# A minibinder against a DUF5666 domain

## The starting design

The starting design is an 82-residue minibinder that meets its target with two strands, an N-terminal loop and parts of two helices. The target is a DUF5666 domain-containing protein from Thalassolituus sp. UBA2009, possibly a single domain of it.

Target: QSALQAGVMVEVEGVVGTDGVLLAEEIEFEEAPEIELEGVVQATTENTLTVMGITINADLRTRVRDDRDDEVYFNLSMLQPGDYVELLLEETTAGQYRAQLLERVDASNKVELKAPVSAIDLSAGTVVFLGLTLDVSAQDPSMLSSLVSGSMVEIEGSFDGQVLIVQSMEIDD

Starting binder: GKFKDGIYFYLIFKDEENDKIVKVDQLFLDDKTTIEEIEKGLEKIKKENPKVKDADENVEKFKKFIKENFDKIKAFLKLLKN

All structures and changes in binding described here are computed, not measured.

Binder Y8 and F28 pair their backbones with target E11 and V72, and both lie against target R65. Binder D25, L27, K44, I45 and E48 gather around target Y73. In the N-terminal loop, binder K2 forms a salt bridge with target E38, while binder F3 rests on target L87 and L101.

## The N-terminal loop and first helix

Relative to the starting design, G1I+G6Y is predicted to bind far worse. Binder G1 has no lasting target contact, and G6 only grazes target E13. The candidate cannot be placed reliably. The loop may need glycine's flexibility or small size, but either mutation could be responsible.

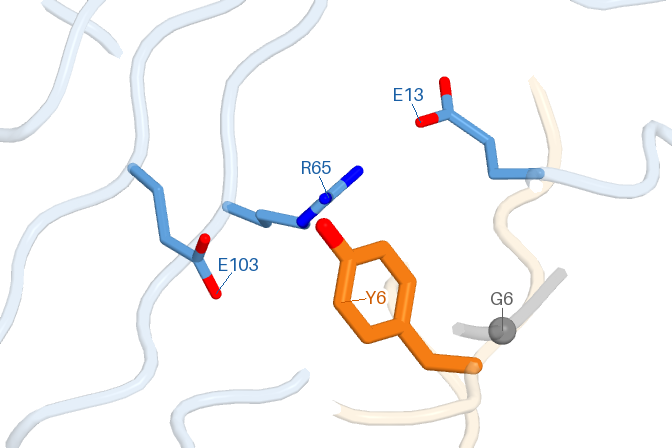
G6Y overlaid on the earlier pose near target E13, R65 and E103, with the old side chain gray, the new one orange and the target blue. Here and below, any dashes link polar atoms that lie close in one sampled model; the text counts only contacts that most of the models share.

After I7V+K44I, modelled binding moves downward. Binder I7, on the first strand, brushes target V10 and E11, while K44, on the first helix, forms a salt bridge with target E71 and leans on Y73. No dependable pose emerges. Isoleucine cannot keep that salt bridge, a plausible but unisolated cause.

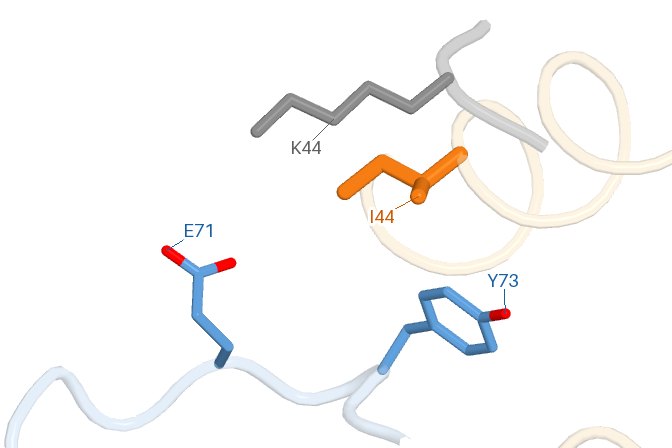
K44I with target E71 and Y73.

## The strands and their neighbours

Y10Q+L27F+K44E is a large predicted regression from the starting design. Binder Y10 hydrogen-bonds to target E11 and R63, and L27 fits against target V72 and Y73. The candidate's placement is uncertain. It removes one ring, adds another and puts an acid where K44 faced target E71, so repulsion is only one possible explanation.

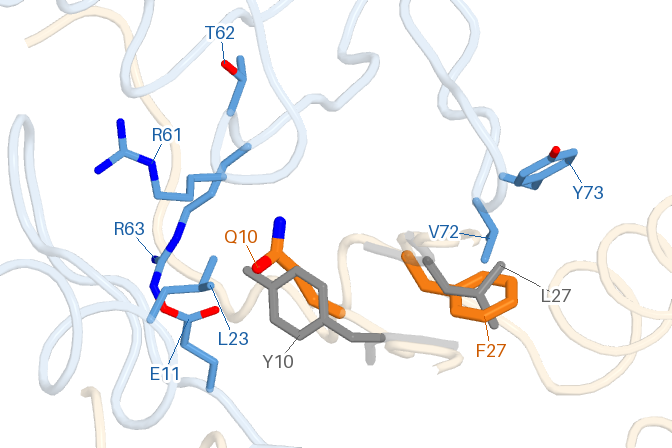
Y10Q and L27F overlaid on the earlier pose, with target E11, R63, V72 and Y73.

After Y10F, the binder is expected to hold the target more tightly than the starting design does. Without its hydroxyl, the ring gives up the hydrogen bonds to target E11 and R63 and lies against target E25. The pose shifts, and binder Y8 loses its hydrogen bond to target R65. Those bonds are evidently dispensable, perhaps because water satisfies the same groups well. Y10F is carried forward.

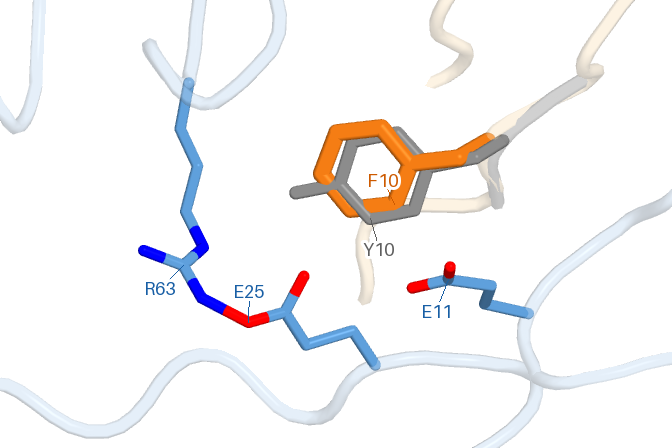
Y10F with target E11, E25 and R63, the old binder overlaid on the new pose.

Relative to the best design so far, V24L+D54G is predicted to bind about the same. On the second strand, binder V24 rests against target L60, which the longer leucine only skims. Binder position 54, in a loop, goes from no lasting contact to brushing target A6. Neither mutation builds much interface, and neither is kept.

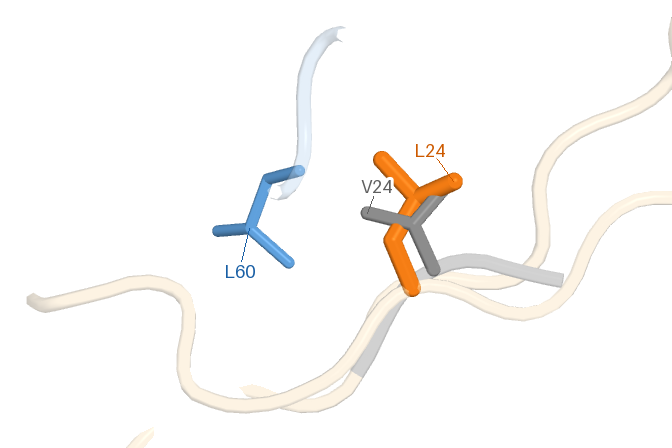
V24L with target L60.

After Q26N, computed binding moves sharply downward. Binder Q26 hydrogen-bonds to the backbone of target T62 and V64 and lies along R63, whereas the candidate has no reliable pose. Asparagine offers the same amide on a side chain one carbon shorter, which may fall short in this setting.

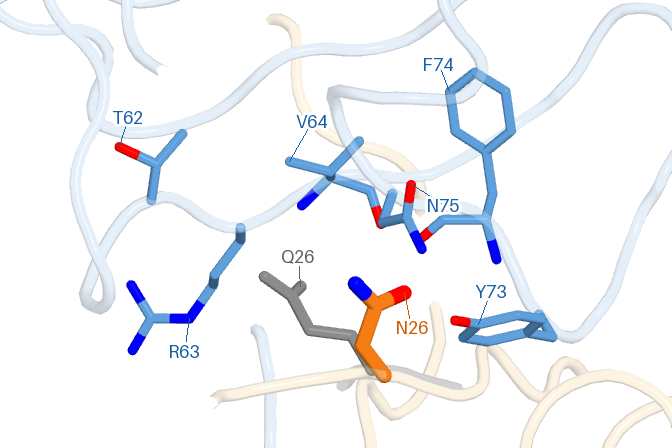
Q26N overlaid on the earlier pose, with target T62, R63, V64 and F74.

F9L+F13Y+F28D is a large predicted step back from the best design so far. Binder F9 contacts target V10 and A24, F13 has no lasting contact, and F28 lies on target R65 while pairing with the V72 backbone. The model cannot settle on a pose. Aspartate might complement the arginine's charge, but it lacks the ring's broad face and suits strands poorly. The blame cannot be divided.

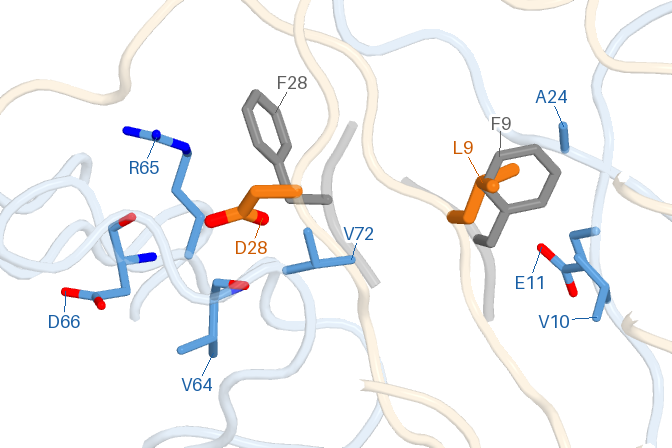
F9L and F28D overlaid on the earlier pose, with target V10, A24, R65 and V72.

After V24L+Q26N, the binder is expected to hold the target far more loosely than the best design so far does. These mutations alter the residues facing target L60 and the T62 to V64 backbone, and no trustworthy pose results. Since Q26N fares similarly alone, it is the likelier cause.

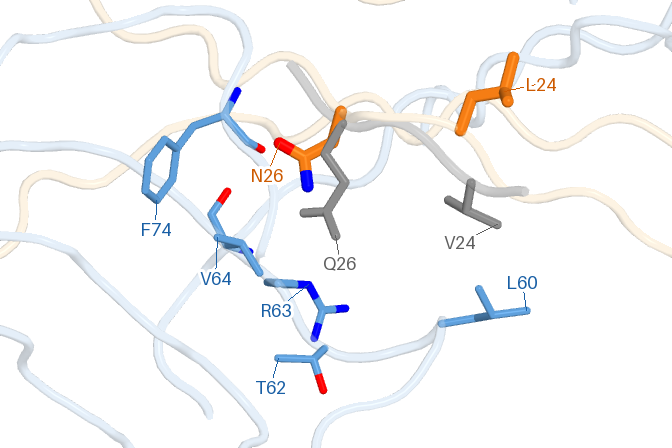
V24L and Q26N overlaid on the earlier pose, with target L60, T62 and V64.

Relative to the best design so far, L11A+E17D is predicted to bind far worse. Neither binder residue has a lasting target contact, and the candidate's position is unresolved, so contacts do not explain the loss. Trimming L11 might weaken the fold beneath the first strand.

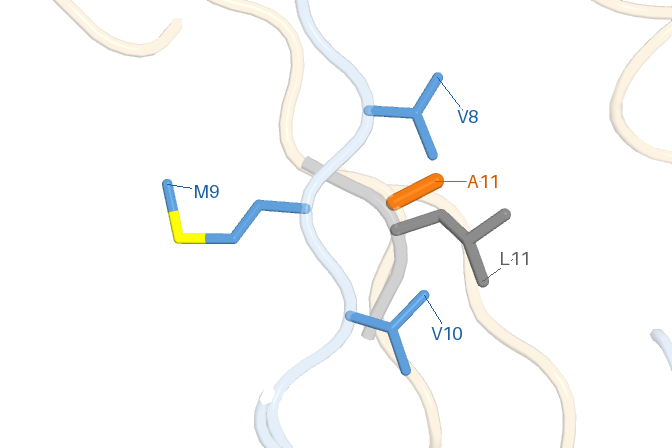
L11A overlaid on the earlier pose, with target V8, M9 and V10.

## Around target Y73

After D25G+Q26N+E48H, modelled binding moves sharply upward. Binder D25 and E48 both give up hydrogen bonds to target Y73, and the pose shifts. Binder G25 bonds through its backbone to target N75. Binder N26 keeps the bond to the target V64 backbone, loses the one to T62 and pairs its own backbone with target F74. On the first helix, H48 lies against target Y73 and M78 and bonds through its backbone to S77.

Elsewhere, binder F10 meets target R61, L11 meets target Y73, and I12 pairs with the target V16 backbone. Removing the aspartate side chain may let the strand approach closely enough for the shorter asparagine to fit. Shedding acids may also suit this acid-rich target. No mutation can claim the gain alone, and all three are carried forward.

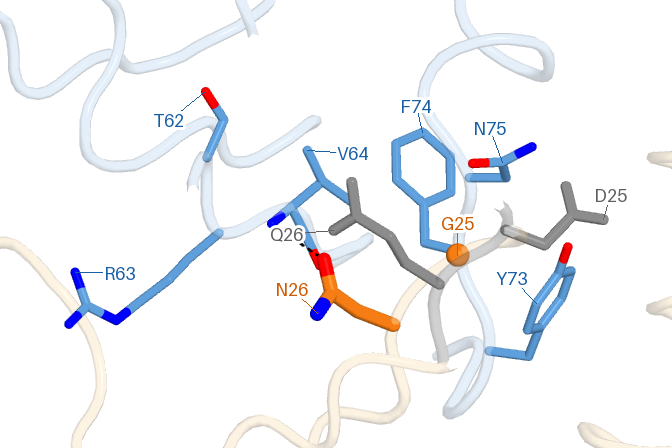
D25G and Q26N with target V64, Y73, F74 and N75.

G41L+N49S+L80V is a large predicted regression from the best design so far. Binder N49 hydrogen-bonds to target Y73 and N75, while the helical residues G41 and L80 graze target Y73 and V10, respectively. No pose is well supported. Serine may be too short to keep those bonds, or leucine at 41 may crowd the tyrosine.

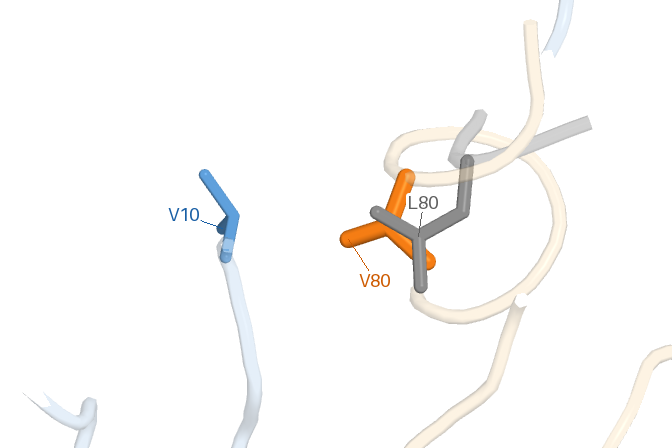
L80V overlaid on the earlier pose, with target V10.

After V24L, the binder is expected to hold the target more loosely than the best design so far does. Binder V24 now bonds through its backbone to target Y73, and leucine adds a bond to N75. But the pose shifts: binder K44 leaves target Y73, N49 loses its bond to target N75, and I12 unpairs from target V16. The extra bulk, seemingly tolerated earlier, may fit this arrangement less well.

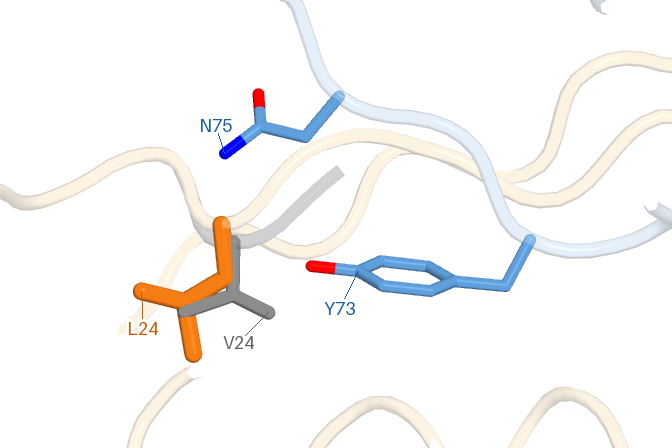
V24L with target Y73 and N75.

## Target L60 and the periphery

Relative to the best design so far, K23T is predicted to bind about the same. Binder K23 hydrogen-bonds to the backbone of target L60 and T62, whereas threonine retains only the packing against L60. The bonds appear to add little, and the mutation is not kept.

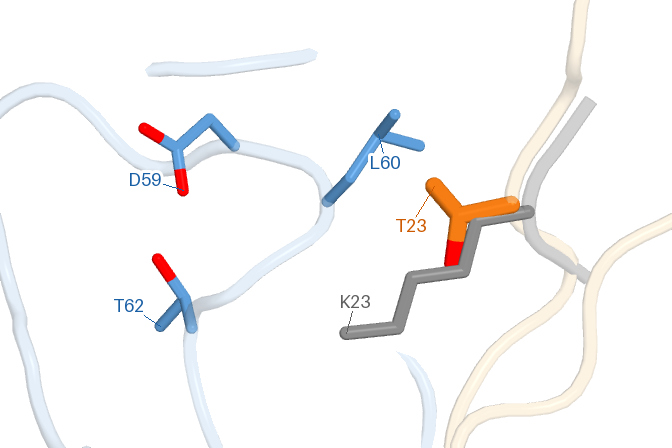
K23T with target D59, L60 and T62.

After N82Q, computed binding moves neither up nor down. The binder's last residue has no lasting target contact in either form. The pose shifts and binder I12 unpairs from target V16, suggesting that this pairing matters little. N82 stays.

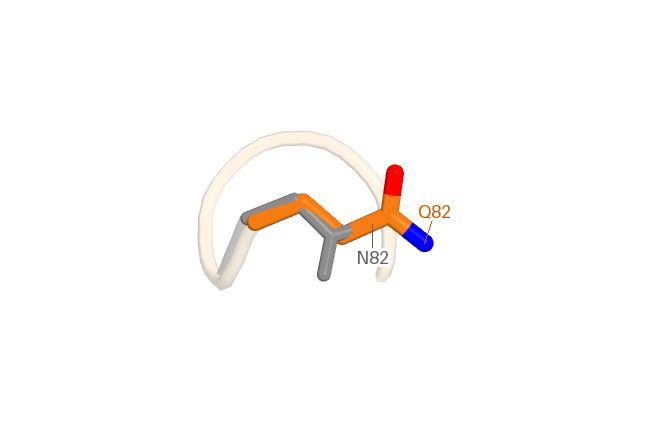
N82Q, the old binder overlaid on the new pose, with no target residue close enough to draw.

L29F+F62Y brings no predicted change from the best design so far. Binder L29 brushes target V72 and F62, on the second helix, touches target V16, but neither replacement holds a contact. The pose shifts, releasing binder I12 from target V16 and K23 from the target L60 backbone. These contacts seem expendable, and neither mutation is kept.

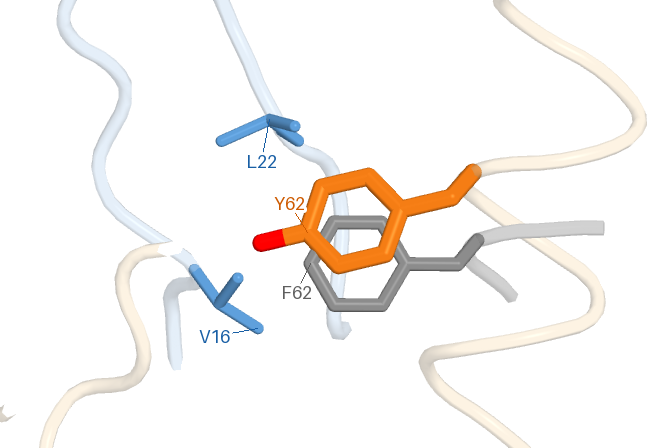
F62Y with target V16 and L22.

After I21E+F62L, the binder is expected to hold the target more tightly than the best design so far does. Binder I21 rests on target L60, which glutamate merely grazes, and L62 loses the contact with target V16. As the pose shifts, binder I12 unpairs from target V16 and H48 leaves target Y73. These losses do not explain the gain, which may arise within the binder's fold. Both mutations are carried forward.

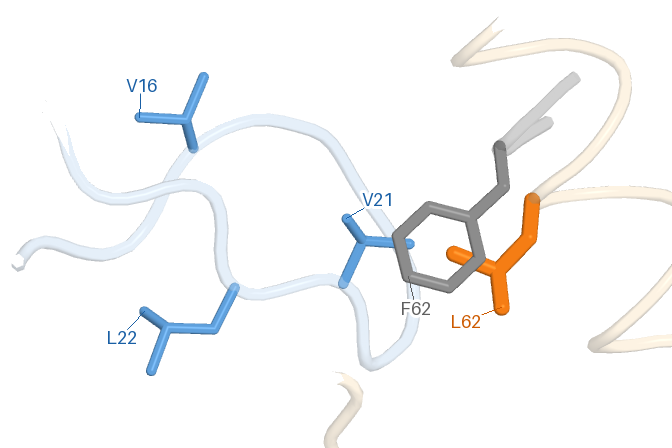
F62L with target V16, V21 and L22.

Relative to the best design so far, D5E+I12A is predicted to bind worse. Binder D5 skims target A6 and G7, and glutamate sits more firmly on A6. Binder I12 brushes target G20, V21 and L22, while alanine only grazes L60. Lost bulk on the first strand may outweigh the loop's added contact, though neither effect is isolated. The pair is dropped.

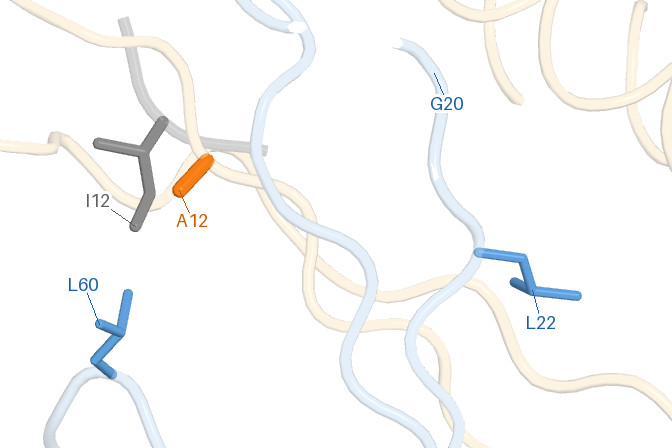
I12A with target G20, L22 and L60.

## The complete interface

The best design overall carries Y10F+I21E+D25G+Q26N+E48H+F62L. It has a confidently modelled interface and is predicted to bind far better than the starting design.

Final binder: GKFKDGIYFFLIFKDEENDKEVKVGNLFLDDKTTIEEIEKGLEKIKKHNPKVKDADENVEKLKKFIKENFDKIKAFLKLLKN

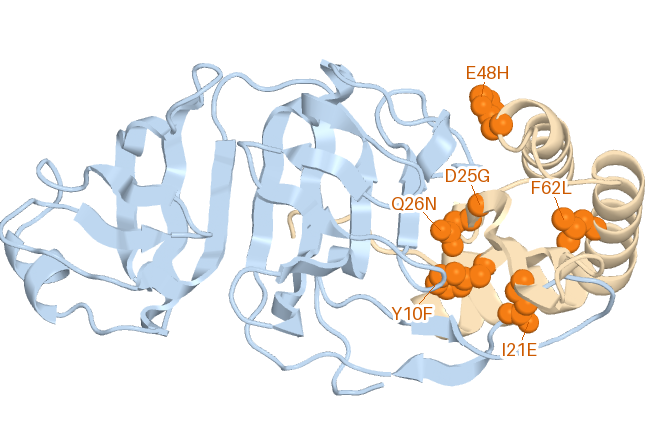
The final complex, with the target pale blue, the binder pale orange and the side chains that differ from the start as orange spheres.

The predictions favor a binder whose second strand follows target V72 to N75, bonding through the backbone at binder positions 24, 25, 26 and 28. Glycine at 25 and asparagine at 26 are favored in company with H48, which reaches target S77 and M78. Binder L11, L27 and I45 give target Y73 nonpolar surroundings, N49 supplies an amide for target Y73 and N75, and K44 supplies a positive charge for target E71.

Aromatic rings cover much of the rest: binder Y8 and F28 lie on target R65, and F3 on target L87, L88 and L101, beside the salt bridge from binder K2 to target E38. At binder position 10, which finally faces target L60, R61 and R63, phenylalanine is favored over tyrosine.

The predictions argue against Q26N without its companions, and against leucine at binder position 24 once they are present. With less certainty, because the mutations came in groups, they discourage replacing binder K44, F28 or N49, enlarging G1, G6 or G41, and cutting L11 or I12 back to alanine.